# Fitting a minibinder to a HEPN domain, one mutation at a time

The surface this binder covers has a hydrophobic middle and a polar rim. The target's first helix offers isoleucine, leucine and tryptophan flanked by charged residues, a neighboring helix adds tyrosines and an arginine, and a loop runs along one edge. The target is a HEPN domain-containing protein from Candidatus Melainabacteria bacterium GWF2_37_15, and the 71-residue minibinder meets it with two helices and the loop between them.

Target sequence: MEDKEILINNWLLKSDESFEDAKINIDNNRLSNAQNRVYYAVFYAVSALAQKLGFITSKHNQLRAWFNREFVKTKQVDNRYSKIYTKLFDNRHKSDYTFSFKPTKQTIQEELKEAQEFIQVIKQLIINKGEQHE

Starting binder: SSEEEIQRRKELIQEIERLIDHMENNNENANDPEFRQLLREFKRLLREQQRKLRRSSSSSSSSSSSASSSQ

The predicted pose of the binder on its target:
């Protein structure tokens, strides 16, 4: 493994682990945990892309703003994925404010499917940028 | 070449250091156990890369290789 790819692969591993954890939590009906894991699967994947391109932040809003500016506003990524990212971000945040709105298993399963699609788009972007950096 | 590998490792160390600095200066995540674990993992990775750099520099045994690694 190339030295510069170690960080990117670490982020991608955490994304994969979070995605699998979401599935496990769904199966065990731990829906708030599953929703948290779906968000982090996306967050870690976007963090891998940021790492690939030299953008450094530990703040959730800065990372999302960066992604929207660099990929969505430039039409490299469909705006649908910005809406998915924002929905996942908001739903993780809402669990701290709005206890009366609980996720259902069906809703989390839909979010997991959306996250999987988004993560695949991110992974393809990382591959394409790797060809430019090589 | 081993000189190119040493330089790539130095750049990786700098990148990890910058990430750790950003994470340590982020008050929003200070109480998040996931953030704390992630920070520990990057610090462990940093120490590992620093050890590998020291071994690579000693194995080179050339002063010119050491000079080229400075920023």
């Amino acid at each position: 493994m190339e030295d510069k790819e170690i960080l990117i692969n670490n982020w991608l591993l955490k994304s994969d682990e979070s995605f699998e954890d979401a599935k496990i939590n769904i199966d065990n009906n731990r829906l708030s945990n599953a929703q948290n894991r779906v968000y982090y699967a996306v967050f870690y994947a976007v963090s891998a892309l940021a790492q690939k391109l030299g953008f450094i932040t530990s703040k959730h809003n800065q990372l999302r703003a960066w992604f929207n500016r660099e990929f969505v506003k430039t039409k490299q990524v469909d705006n649908r994925y910005s809406k998915i990212y924002t929905k996942l971000f908001d739903n993780r945040h809402k669990s701290d404010y709005t206890f009366s709105f609980k996720p259902t298993k069906q809703t989390i399963q839909e979010e997991l499917k959306e996250a999987q699609e988004f993560i695949q788009v991110i992974k393809q972007l990382i591959i394409n940028k790797g060809e430019q950096h090589e | 070449s081993s000189e190119e590998e040493i330089q790539r490792r130095k750049e990786l160390i700098q990148e990890i250091e910058r990430l750790i600095d950003h994470m340590e200066n982020n008050n929003e995540n200070a109480n998040d156990p996931e953030f704390r674990q992630l920070l520990r993992e990057f610090k462990r990775l940093l120490r590992e890369q620093q050890r590998k750099l020291r071994r690579s520099s000693s194995s080179s045994s050339s002063s010119s290789s050491s000079a080229s690694s400075s920023q």

The structures and all effects on binding are computed, judged from a model's prediction of the interface, and none is measured. Each mutation is made on the running best and compared with it.

## 1. What does L12Y do in the binder's first helix?

Predicted affinity falls sharply. The binder's L12 nestles among the target's D3, I6 and L7, and with tyrosine there, the binder cannot be placed with confidence. The site probably has too little room for a long, rigid ring with a polar tip. The starting design remains the running best.

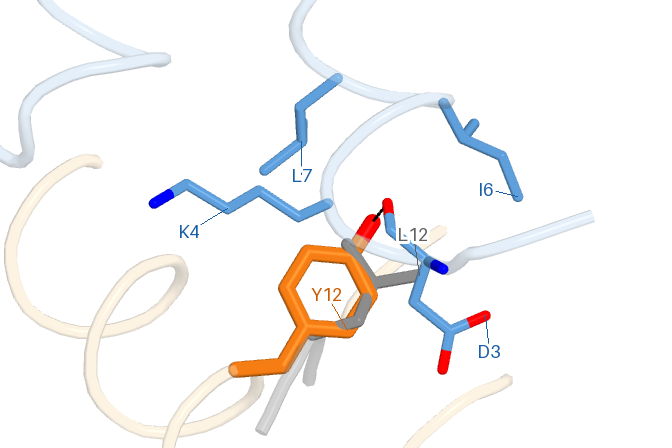
L12Y beside target D3, K4, I6 and L7, with the old side chain in gray, the new one in orange and target residues in blue. In every panel, a dashed line is a polar contact in that particular model; the discussion ignores those that don't recur across predictions.

## 2. How does E48V fare in the second helix?

Computed binding stays about the same. Neither glutamate nor valine at binder position 48 keeps up a contact with the target, which likely explains why removing the charge matters so little. The mutation is not kept.

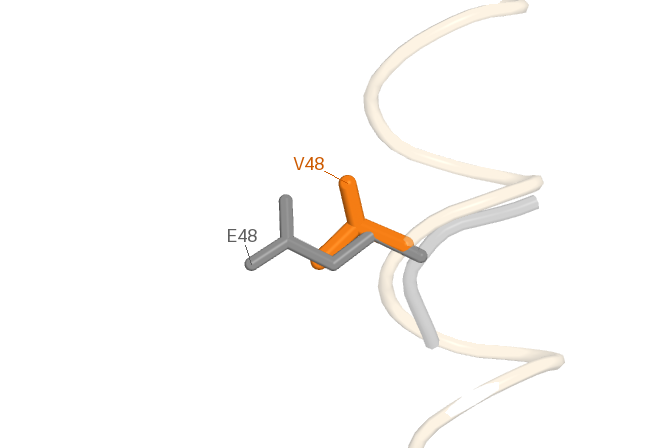
E48V, with no target residue near enough to be drawn.

## 3. What happens when L38V shortens a hydrophobic side chain?

Computed binding goes down. On the binder's second helix, L38 rests against the target's W11 and K14. Valine keeps both contacts and also meets target Y44, so the contacts alone do not explain the drop. Its shorter reach or its lower preference for helices may be responsible. Leucine stays.

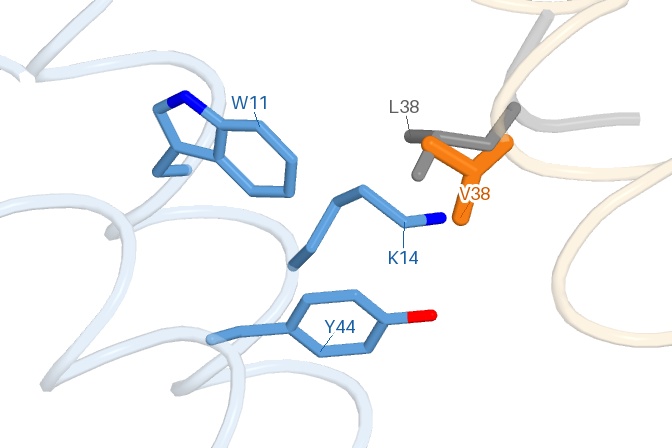
L38V with target W11, K14 and Y44.

## 4. Does E15M change the picture?

Predicted affinity is essentially unchanged. The binder's E15, in the first helix, lies against target L7 and hydrogen-bonds to target Q51, while methionine only grazes both. That hydrogen bond appears to add little, perhaps because water can satisfy the same groups. The running best keeps its glutamate.

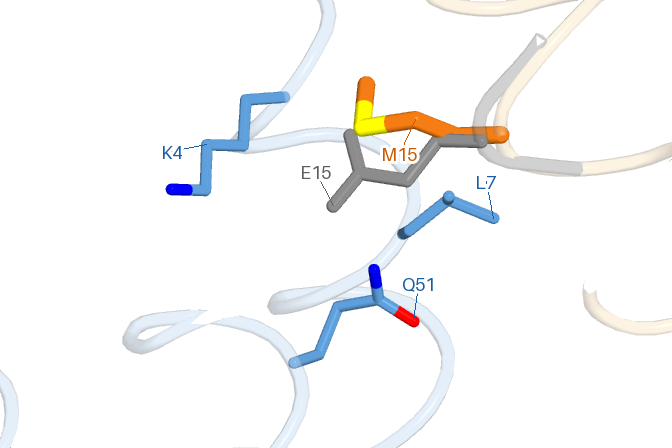
E15M near target K4, L7 and Q51.

## 5. What comes of replacing a ring with F42V?

The result is a large fall in predicted affinity. F42 reaches from the binder's second helix to the target's L7 and W11, and the valine design has no reliable bound arrangement. Valine is presumably too small to cover this hydrophobic patch, and the mutation is discarded.

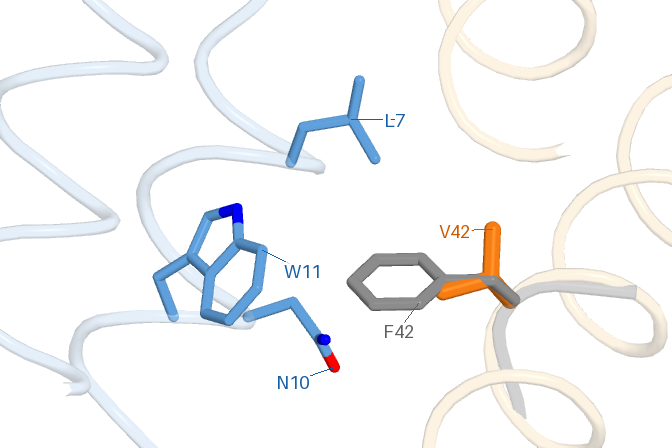
F42V with target L7, N10 and W11.

## 6. Does it matter when R9K trades one positive charge for another?

Yes, predicted affinity rises. In the binder's first helix, R9 forms a salt bridge with the target's D3, and lysine forms the same one. Its shorter side chain may suit the spacing, though the contacts show no reason for the gain. The R9K design becomes the running best.

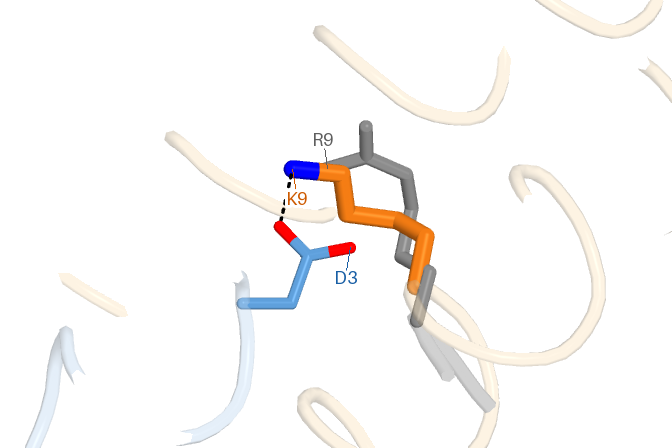
R9K next to target D3.

## 7. What does R8F do one position earlier?

This mutation lowers computed binding. The binder's R8 leans on the target's D3, whereas phenylalanine gives up that contact and only brushes target M1. A positive side chain is plausibly a better neighbor for the aspartate than a nonpolar ring, and arginine is retained.

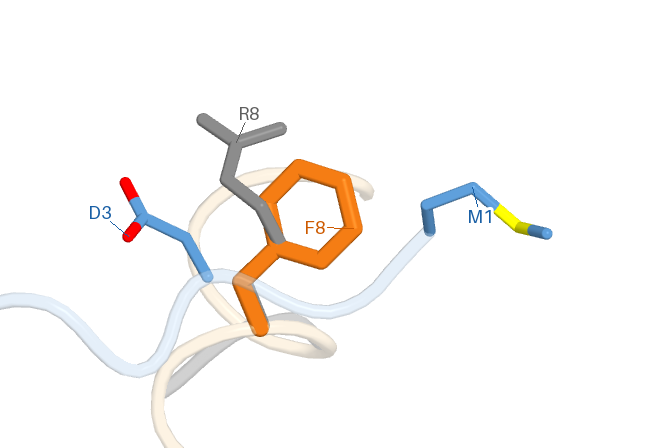
R8F with target M1 and D3.

## 8. How does R8Y compare?

Predicted affinity falls here too. Tyrosine at binder position 8 settles against the target's K4 in place of D3. Both aromatic replacements lose the D3 contact and the positive charge, so either loss could underlie the result. The running best still carries only R9K.

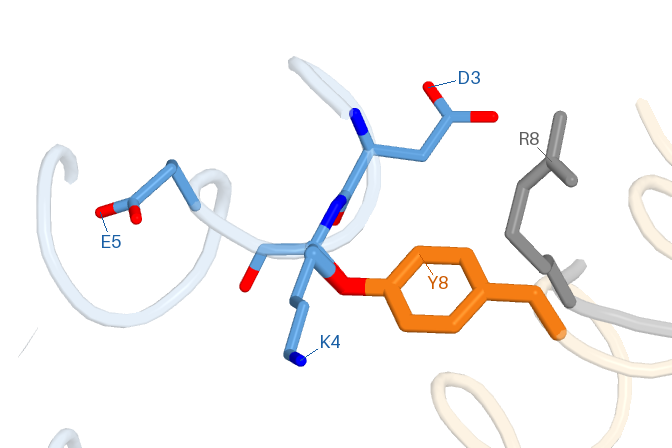
R8Y with target D3, K4 and E5.

## 9. How does the target's loop respond to H22W?

Computed binding goes down steeply. H22, late in the binder's first helix, sits against the target's I56, T57 and S58 and hydrogen-bonds to the S58 backbone. Tryptophan keeps only the I56 contact, and elsewhere binder L38 parts from target Y44. The larger ring may be unable to settle against the loop, nudging the binder out of place. It is not kept.

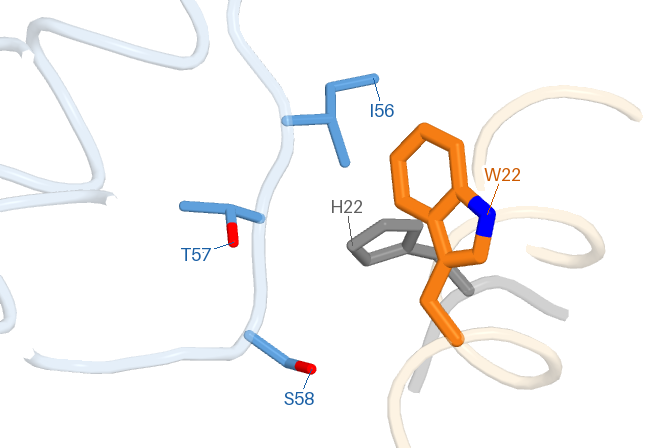
H22W beside target I56, T57 and S58.

## 10. What is the effect of shortening an acid with E34D?

Predicted affinity drops. E34, on the binder's second helix, makes a salt bridge with target R37, lies against target Y40 and Y44, and hydrogen-bonds to Y44. Aspartate holds the salt bridge but loses the tyrosines and ends up near another negative charge, the target's D21.

The pose also shifts. Binder E28 gains contact with target H60, including a hydrogen bond to its backbone, and binder H22 gains a backbone hydrogen bond to target S58 while leaving T57. Binder K9 loses its salt bridge to target D3, and binder L12 leaves target I6. Glutamate's extra carbon seems to set a better spacing, and E34 stays.

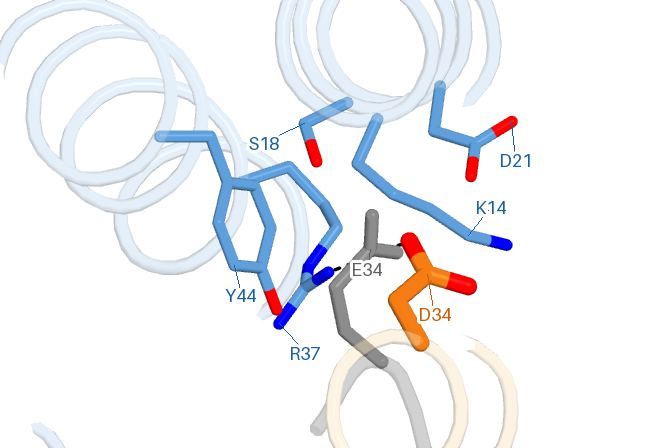
E34D, with the old binder laid onto the new pose, among target K14, S18, D21, R37 and Y44.

## 11. What does F42V do with R9K in place?

Once again, predicted affinity falls a long way. Valine makes no lasting contact where the binder's F42 meets the target's L7 and W11, and the salt bridge from binder K9 to target D3 disappears as well. A large loss in both backgrounds suggests that the ring anchors the interface. Phenylalanine remains.

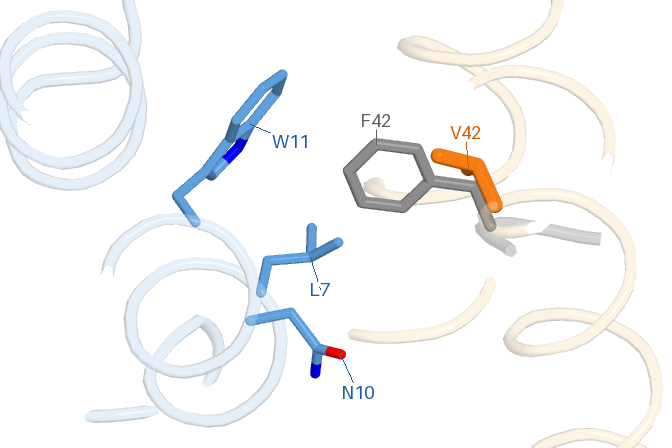
F42V facing target L7, N10 and W11.

## 12. What does D32Y bring to the binder's loop?

It brings a steep decline in computed binding. The binder's D32 only skims the target's Y40 in the running best, yet tyrosine leaves the binder without a dependable placement. So light a contact does not explain the loss. The ring may crowd the target or disturb the loop's shape, and the design is set aside.

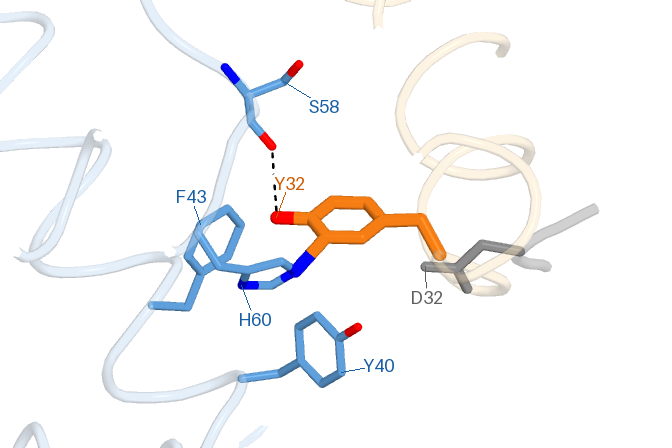
D32Y with target Y40, F43, S58 and H60.

## 13. What follows when N26D adds a negative charge?

Computed binding goes up. In the binder's loop, N26 simply rests against the target's K59. Aspartate, nearly the same shape, forms a salt bridge with that lysine and also touches and hydrogen-bonds to target S58. Matching the lysine's charge without adding bulk is the likely benefit. R9K/N26D is now the running best.

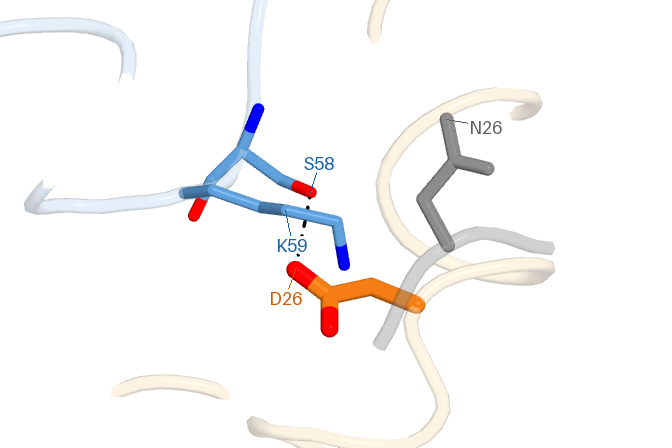
N26D beside target S58 and K59.

## 14. What happens when D32G removes a side chain?

Predicted affinity falls heavily. The binder's D32 is only in faint contact with target Y40, and glycine has no steady partner. Elsewhere, binder K9 and R18 stop resting on target D3 and I56, respectively, and binder E28 loses its salt bridge to target K59, although binder L12 and E41 gain contact with target L7 and K14.

Since both a large ring and glycine are costly here, aspartate may help shape the loop that positions the two helices. It stays in the running best.

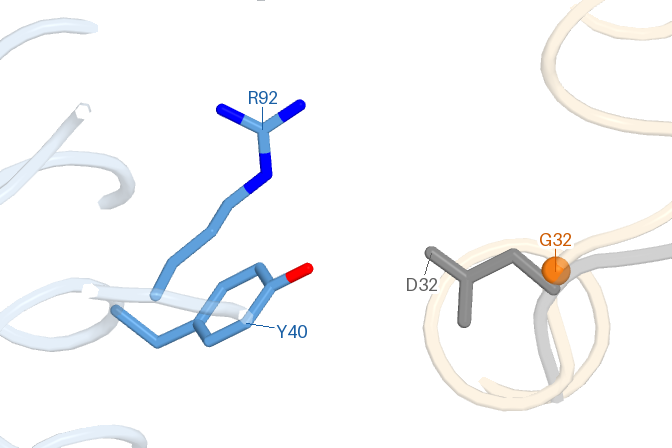
D32G with target Y40 and R92.

## 15. How does H22V fare beside the target's loop?

Predicted affinity rises. In the running best, the binder's H22 contacts only target I56, while valine fits against I56, T57 and S58. Along the same helix, binder K9 gains a backbone hydrogen bond to target D3, binder E15 a salt bridge to target K4, and binder L19 a contact with target I56.

Taken with the tryptophan result, this suggests that a compact side chain lets the helix sit more snugly. R9K/H22V/N26D becomes the running best.

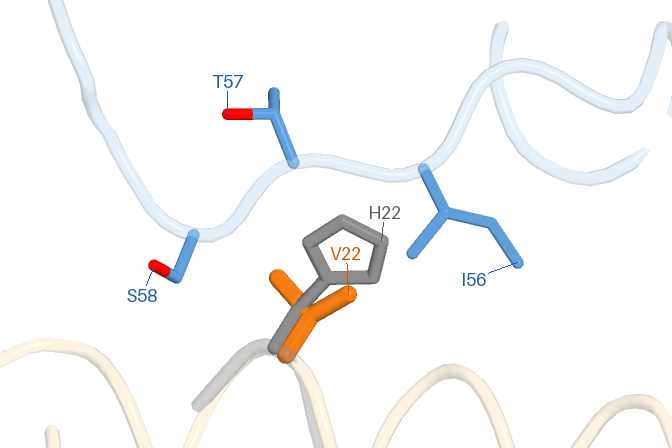
H22V against target I56, T57 and S58.

## 16. What does E15V do on the same helix?

Computed binding holds about level. The binder's E15 now has a salt bridge to target K4, contact with target L7 and Q51, and a hydrogen bond to Q51. Valine retains only L7, and binder L19 loses touch with target W11 and I56. The lost contacts would suggest a drop, but as with methionine, the position appears tolerant. The mutation is not carried forward.

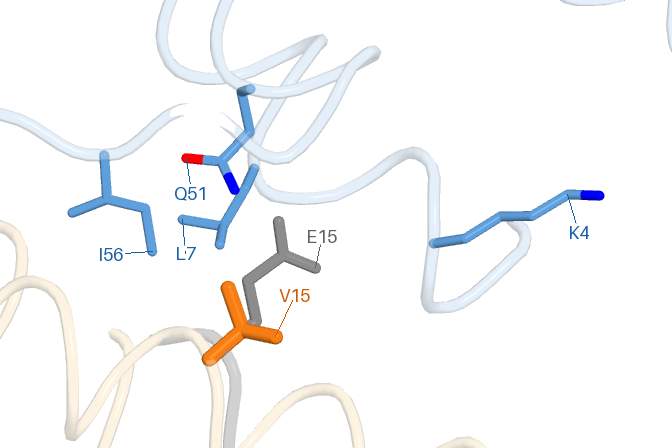
E15V with target K4, L7, Q51 and I56.

## 17. What changes when M23Q makes a side chain more polar?

Computed binding goes down. At position 23 of the binder's first helix, methionine and glutamine both just graze target S58, so direct contact offers no explanation. Farther off, binder E15 loses its salt bridge to target K4 and its packing with Q51, and binder L19 leaves target W11, while binder L12 and L19 pick up target L7. Methionine may help set how the helix lies, and it is retained.

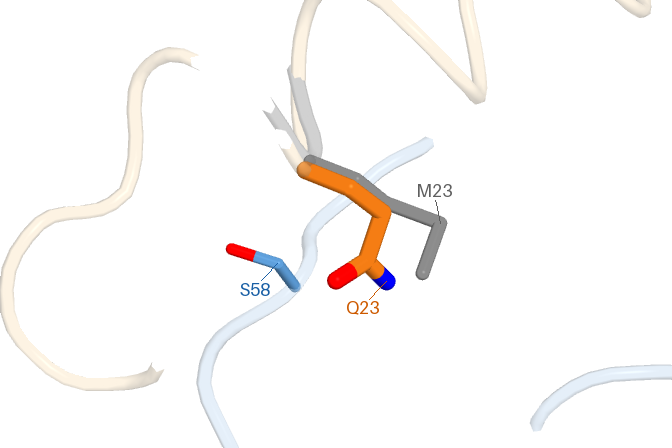
M23Q near target S58.

## The resulting design

The best design overall is R9K/H22V/N26D. Its predicted affinity is far above that of the start, and its interface is modelled with confidence.

Final binder: SSEEEIQRKKELIQEIERLIDVMENDNENANDPEFRQLLREFKRLLREQQRKLRRSSSSSSSSSSSASSSQ

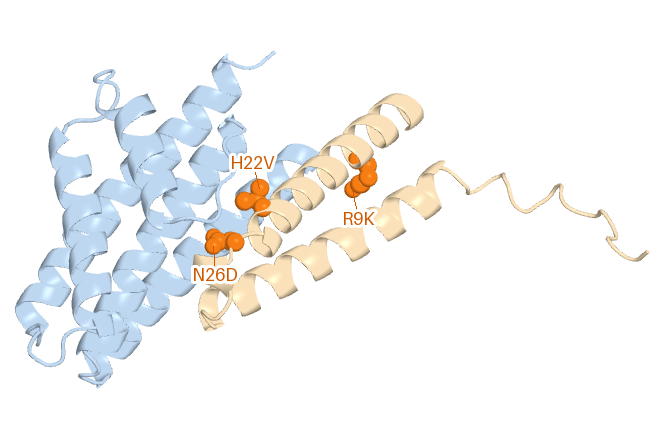
The whole final complex, with the target in pale blue, the binder in pale orange and the R9K, H22V and N26D side chains as orange spheres.

## What this target wants from a binder

The predictions favor well-fitted hydrophobic side chains over the target's I6, L7 and W11, supplied by binder L12, I16, L19, L38, F42 and L45. At the positions tested, they prefer phenylalanine at 42 and leucine at 12 and 38. Against the target's loop from I56 to S58, they favor a compact valine at binder position 22.

Around that center, the favored design matches the target's charges. Binder K9 pairs with target D3, with binder R8 alongside, and binder D26 pairs with target K59. A full-length glutamate at binder position 34 reaches target R37, Y40 and Y44. Binder D32 and M23 are worth keeping despite their light contacts, possibly for structural reasons, while positions 15 and 48 tolerate the substitutions tried.

In the binder, the predictions argue against aromatic replacements at 8, tyrosine at 12, tryptophan at 22, glutamine at 23, tyrosine or glycine at 32, and shorter side chains at 34, 38 and 42.